Client: The target is a STAS domain-containing protein from Aquimarina: MELEINNVNGKIEVIGDFTSQNVHKVKEHFNYLLDHYEEVVMCLNKVKRIDEKALPVLKKIYTKAQRRSKVLFILGISNKIVFKFLKRNKLTHIYRNDY

The starting antibody Fv, numbered sequentially along each chain, is: VH: QVQLQESGPGLVKPSETLSLTCTVSGGLILGQGDSLGWIRQPPGKGLEWIGSIYYSGEIDYNPSLKSRVTISVDTSKNQFSLKMNSMTAADTAVYYCARQEITVIRERGGRRRVQKSYWGQGTLVTVSS VL: QSALTQPPSVSGAPGQRVAISCTGSSANLGAGNDVHWYQQLPRTAPKLLIYGSSKRPSGVPDRFSGSQSGTSASLVITGLQPEDEADYFCQSWDDSRDMKVFGTGTKVTVL

Consultant: Every structure and effect here comes from comparing computed models, and none is measured.

Client: Up, down or flat: how do H:E58D, H:I102R and H:Q115R together affect binding?

Consultant: Far down, by prediction. In the parent sequence, H:Glu58 hydrogen-bonds to the target's Thr63, H:Ile102 rests against its Ser69, and H:Gln115 grazes that serine. The candidate has no reliable pose. Two arginines may crowd the Ser69 loop, or aspartate may fall short of Thr63.

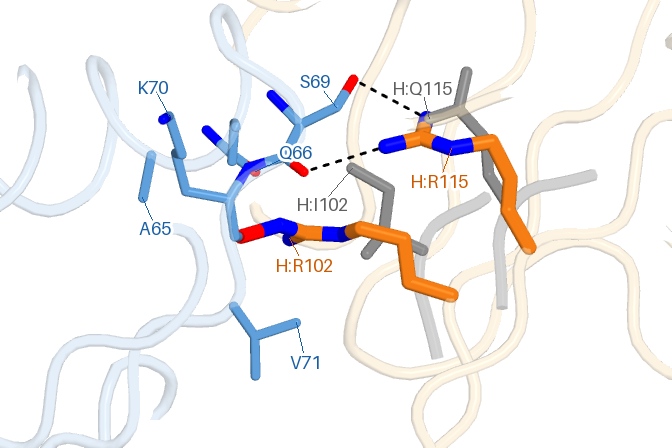
H:I102R and H:Q115R near the target's Gln66, Ser69 and Val71, with old side chains gray, new ones orange and target residues blue. Dashes in these pictures mark polar contacts in a single prediction; the text follows the consensus of the predictions, so the two can differ.

Client: Will H:Y54S with L:G52K let the binder engage more strongly?

Consultant: No, far less strongly in the model. H:Tyr54 lies against Thr63, Gln66 and Arg67 on a target helix, while L:Gly52 only brushes the target's Glu38. No dependable pose remains. Serine probably cannot replace the ring's broad surface, though the lysine may also interfere.

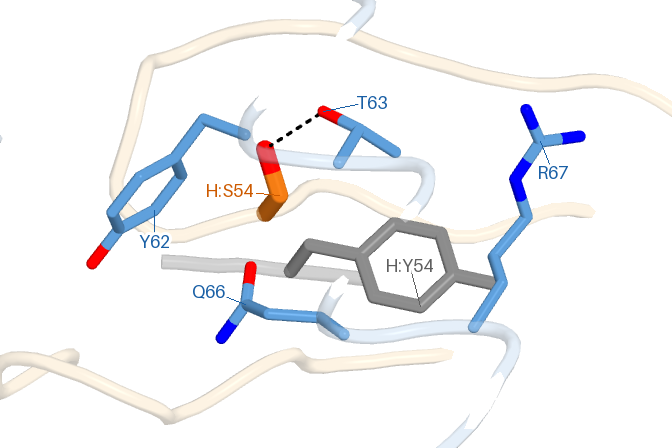
H:Y54S beside the target's Thr63, Gln66 and Arg67.

Client: How does H:Q100R with L:D34N compare with the parent sequence in affinity?

Consultant: It is predicted to outperform it. H:Gln100 hydrogen-bonds to the target's Ser69; arginine keeps that bond and also reaches its Gln66. L:Asp34 sits close to the target's Glu38, like charge against like, whereas asparagine hydrogen-bonds to it. These gains plausibly outweigh L:Lys55 losing its salt bridge to Glu38. Both mutations carry forward.

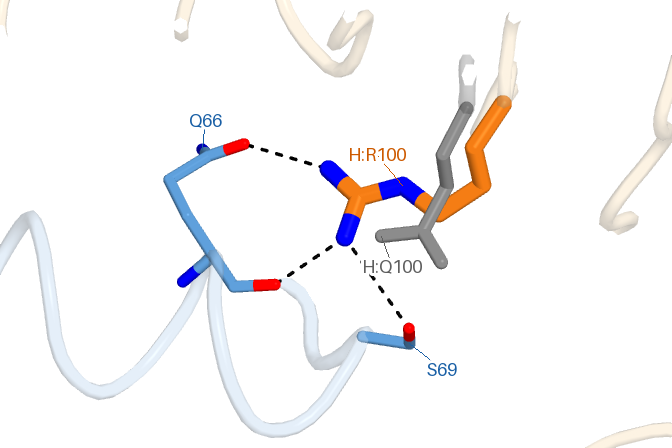
H:Q100R with the target's Gln66 and Ser69.

Client: In which direction does binding move with H:D34E and H:E58R?

Consultant: Steeply downward, as computed. H:Asp34 only grazes the target's Gln66, and H:Glu58 hydrogen-bonds to its Thr63. The candidate cannot be placed with confidence. Arginine may be repelled by the target's Lys59 and Arg67, but the two mutations are not separated.

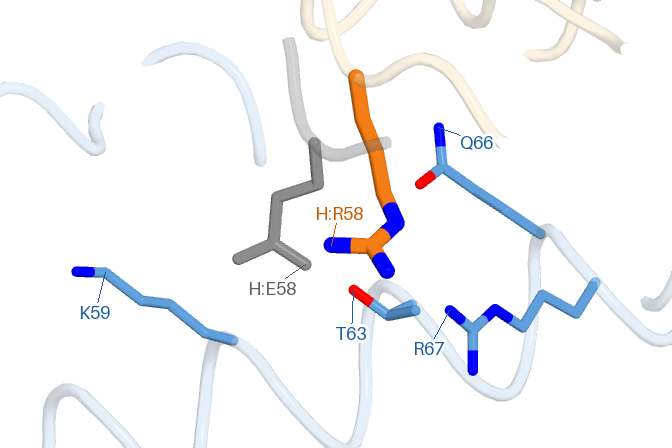
H:E58R near the target's Lys59, Thr63 and Arg67.

Client: If built, would L:N33Y with L:D98P beat the parent sequence?

Consultant: Probably not; it is expected to fall far short. L:Asn33 hydrogen-bonds to the target's Arg68, and L:Asp98 pairs with its Arg67. The model finds no convincing pose. Tyrosine may be too bulky, and proline could distort CDR-L3.

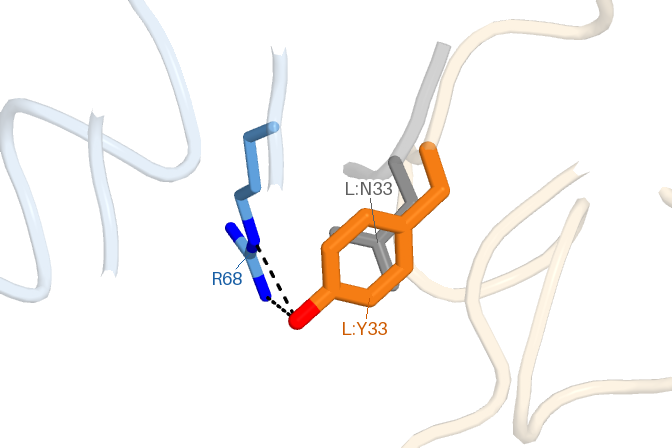
L:N33Y beside the target's Arg68.

Client: Up, down or flat for H:S56I with H:R111F?

Consultant: Up, the prediction says. H:Ser56 touches the target's Tyr62 and His93; isoleucine spans its Lys59, Tyr62 and Ile94. H:Arg111 forms a salt bridge with the target's Glu39; phenylalanine trades that for packing and stays against its Phe73 and Tyr99. Both patches seem to suit nonpolar side chains, even though H:Glu58 and L:Asp98 lose their polar links. Both mutations are kept.

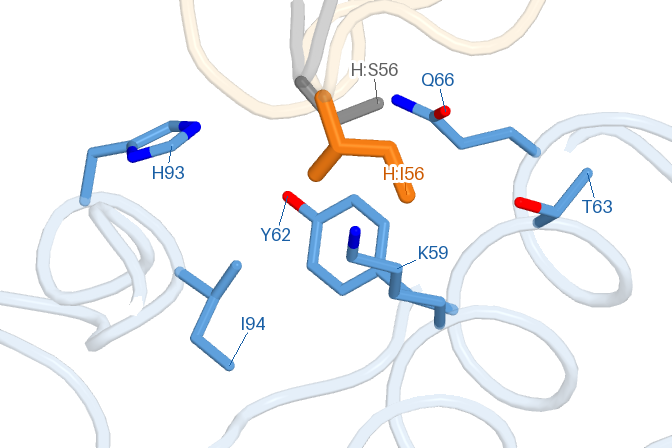
H:S56I among the target's Lys59, Tyr62 and Ile94.

Client: Will H:I102V, L:G32L and L:N34L strengthen binding?

Consultant: No, modelled binding is much weaker. Valine loses H:Ile102's contact with the target's Ser69. L:Leu32 reaches the target's His36, where glycine skimmed its Asp35 and Lys70. L:Leu34 presses against the target's Glu38 without asparagine's hydrogen bond, and covering a carboxylate with hydrocarbon is probably costly.

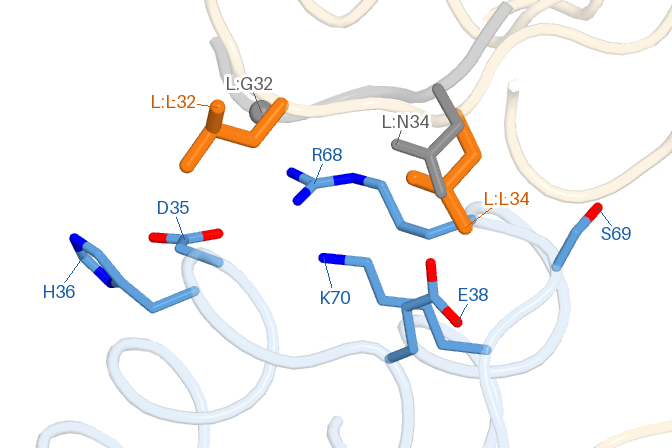
L:G32L and L:N34L near the target's His36, Glu38 and Lys70.

Client: How does H:Q32P with H:I56D compare?

Consultant: Its predicted affinity falls far short. H:Gln32 hydrogen-bonds to the target backbone at His93, Ile94 and Tyr95; proline cannot donate such bonds and merely brushes the target's Arg96. Aspartate at H:56 gives up the target's Lys59 and Ile94, putting charge on a largely nonpolar patch. Neighboring H:Tyr54 and H:Tyr55 also lose packing.

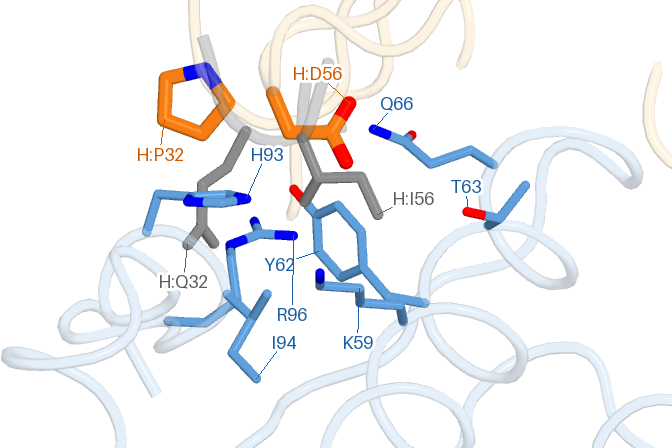
H:I56D and H:Q32P around the target's Tyr62, His93, Ile94 and Arg96.

Client: Which way does binding go with H:Y55R and L:D95P?

Consultant: Downward in the model. H:Tyr55 packs against the target's Tyr62 and His93, but arginine holds only His93. Proline removes L:Asp95's salt bridge with the target's Arg68, and H:Gln32 loses bonds to the target backbone. Any of these could contribute.

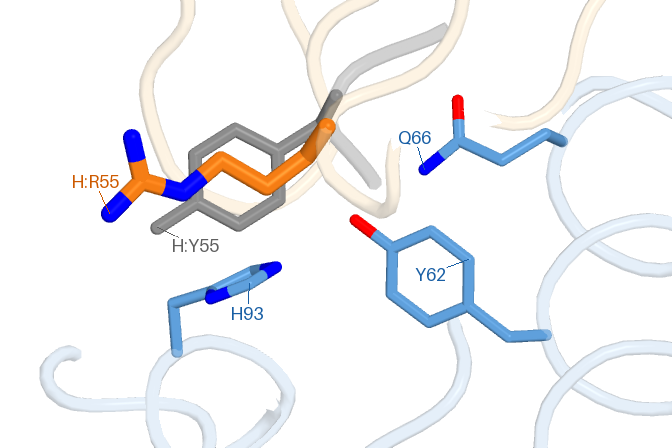
H:Y55R with the target's Tyr62 and His93.

Client: Would H:Y55W, H:R100K and L:D95P beat the parent sequence?

Consultant: Probably not; weaker binding is predicted. Tryptophan keeps the target's Tyr62 and His93 and adds its Ile94, but loses tyrosine's hydrogen bond. Lysine keeps H:Arg100's hydrogen bonds, with less packing. Proline again removes the salt bridge to the target's Arg68, making it a shared suspect, though it is never tried alone.

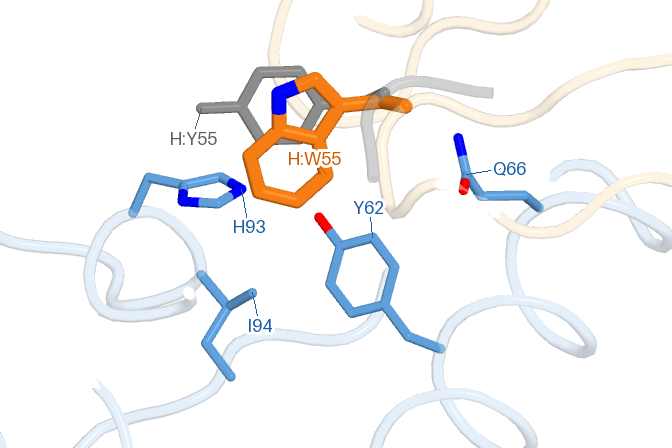
H:Y55W beside the target's Tyr62, His93 and Ile94.

Client: Up, down or flat for H:Q32G with H:R100Y?

Consultant: Sharply down, as modelled. Glycine abandons H:Gln32's bonds to the target backbone, and tyrosine loses H:Arg100's bonds to the target's Gln66 and Ser69. Neither makes a lasting contact, so two polar anchors seem to go at once.

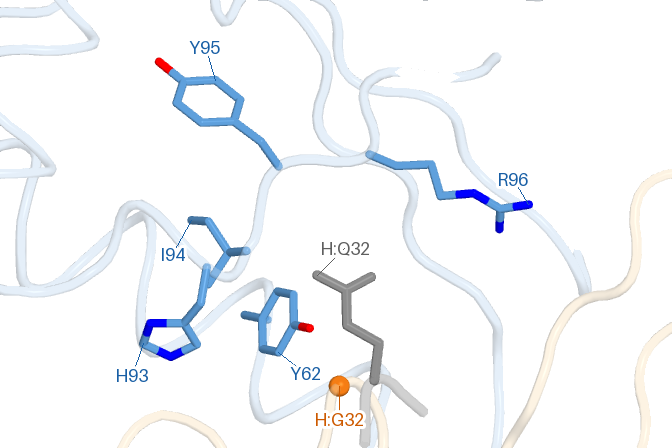
H:Q32G near the target's His93, Ile94, Tyr95 and Arg96.

Client: Will H:R106F, H:R113N and L:D98N give stronger engagement?

Consultant: Yes, stronger by prediction. H:Arg106 hardly reaches the target, whereas phenylalanine packs against the target's Phe73, Asp98 and Tyr99. H:Asn113 replaces a salt bridge to the target's Glu38 with hydrogen bonds to its Glu39, and H:Phe111 now reaches its Val41. L:98 only skims the target's Arg67 either way. A larger aromatic cluster may explain the gain, despite H:Arg100 losing its contacts. All three carry forward.

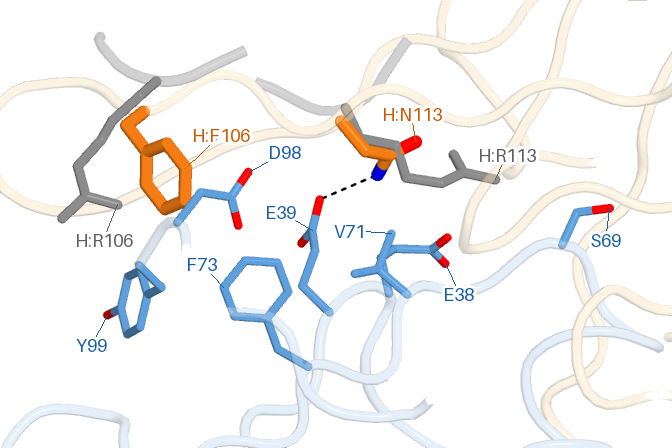
H:R113N and H:R106F with the target's Glu39, Val71, Phe73 and Tyr99.

Client: How does H:Y55F with H:I102V compare?

Consultant: It closely matches the parent sequence in predicted affinity. Phenylalanine keeps the packing on the target's Tyr62 and His93, losing only the hydroxyl's bond to the His93 backbone. Valine slips off the target's Ser69, which H:Arg100 bonds to again. Neither mutation is kept.

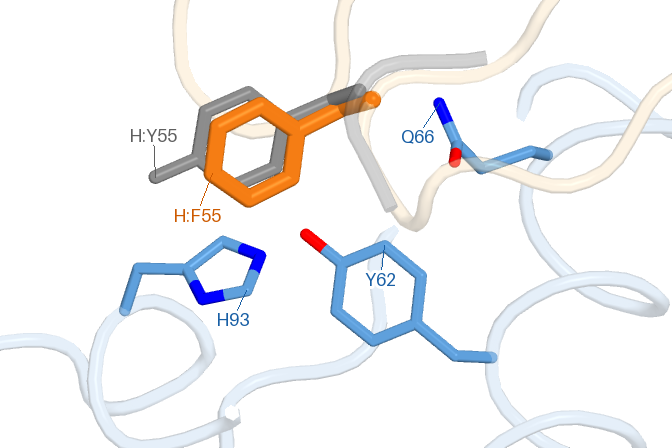
H:Y55F with the target's Tyr62, Gln66 and His93.

Client: In which direction does H:Y55F with L:N98E move binding?

Consultant: Upward, as computed, and both mutations are kept. The ring again holds the target's Tyr62 and His93 without the hydroxyl. L:Asn98 grazes the target's Arg67, and glutamate makes no persistent contact. The contacts do not explain the gain; longer-range attraction to that basic helix is one possibility.

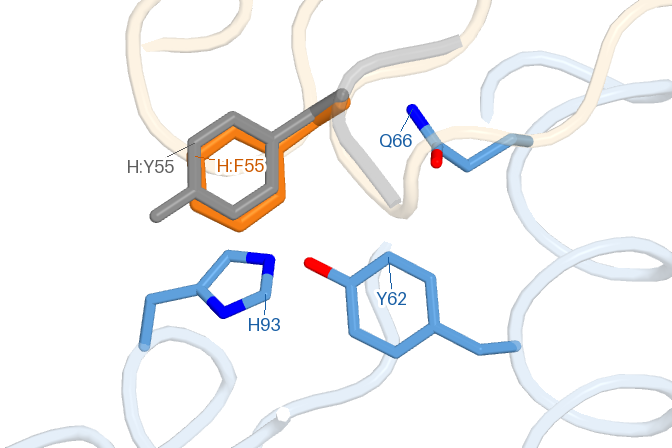
H:Y55F near the target's Tyr62, Gln66 and His93.

Client: Would H:F111M with L:N34E beat the parent sequence?

Consultant: Probably not; it is expected to bind less well. Methionine retains the target's Glu39 but loses its Val41, Phe73 and Tyr99. Glutamate replaces L:Asn34's hydrogen bond to the target's Glu38 with the like-charge pairing seen for aspartate. Nearby light-chain contacts disappear too.

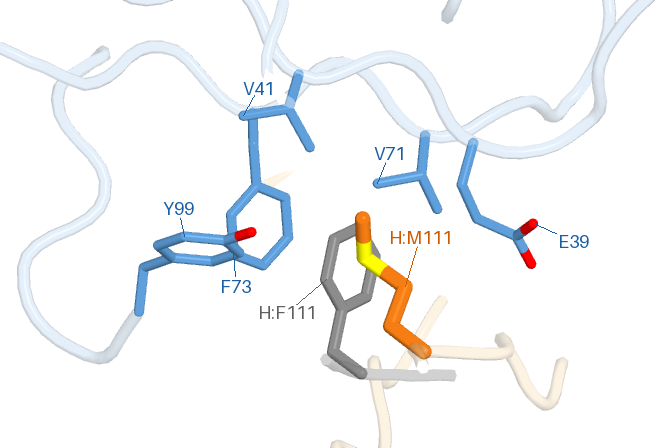
H:F111M near the target's Glu39, Val41, Phe73 and Tyr99.

Client: Which design is best overall?

Consultant: The one carrying H:Y55F, H:S56I, H:Q100R, H:R106F, H:R111F, H:R113N, L:D34N and L:D98E. It is predicted to bind far better than the start, with a confidently modelled interface: VH: QVQLQESGPGLVKPSETLSLTCTVSGGLILGQGDSLGWIRQPPGKGLEWIGSIYFIGEIDYNPSLKSRVTISVDTSKNQFSLKMNSMTAADTAVYYCARREITVIFERGGFRNVQKSYWGQGTLVTVSS VL: QSALTQPPSVSGAPGQRVAISCTGSSANLGAGNNVHWYQQLPRTAPKLLIYGSSKRPSGVPDRFSGSQSGTSASLVITGLQPEDEADYFCQSWDDSREMKVFGTGTKVTVL

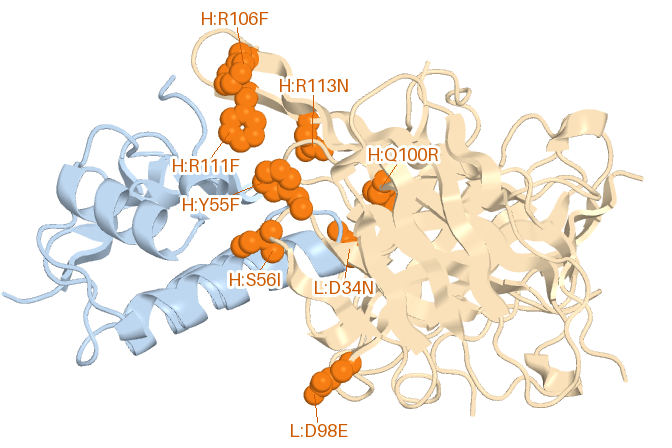
The final complex, with the target pale blue, the binder pale orange and side chains that differ from the start as orange spheres.

Client: What does this target want from a binder?

Consultant: The predictions favor nonpolar packing in two places. H:Tyr54, H:Phe55 and H:Ile56 cover the target's helical surface around Tyr62, while H:Phe106 and H:Phe111 meet its Phe73 and Tyr99. Around these, they favor neutral amides: H:Gln32 for the target backbone from His93 to Tyr95, H:Asn113 for its Glu39, L:Asn34 for its Glu38 and L:Asn33 for its Arg68. The acids H:Asp60 and L:Asp95 pair with the target's Arg67 and Arg68.

Since mutations always come in groups, single preferences are inferences. The predictions argue against an acid or leucine at L:34, charge at H:55 or H:56, losing the ring at H:54 or H:111, and proline or glycine at H:32. They also disfavor proline in place of the CDR-L3 acids.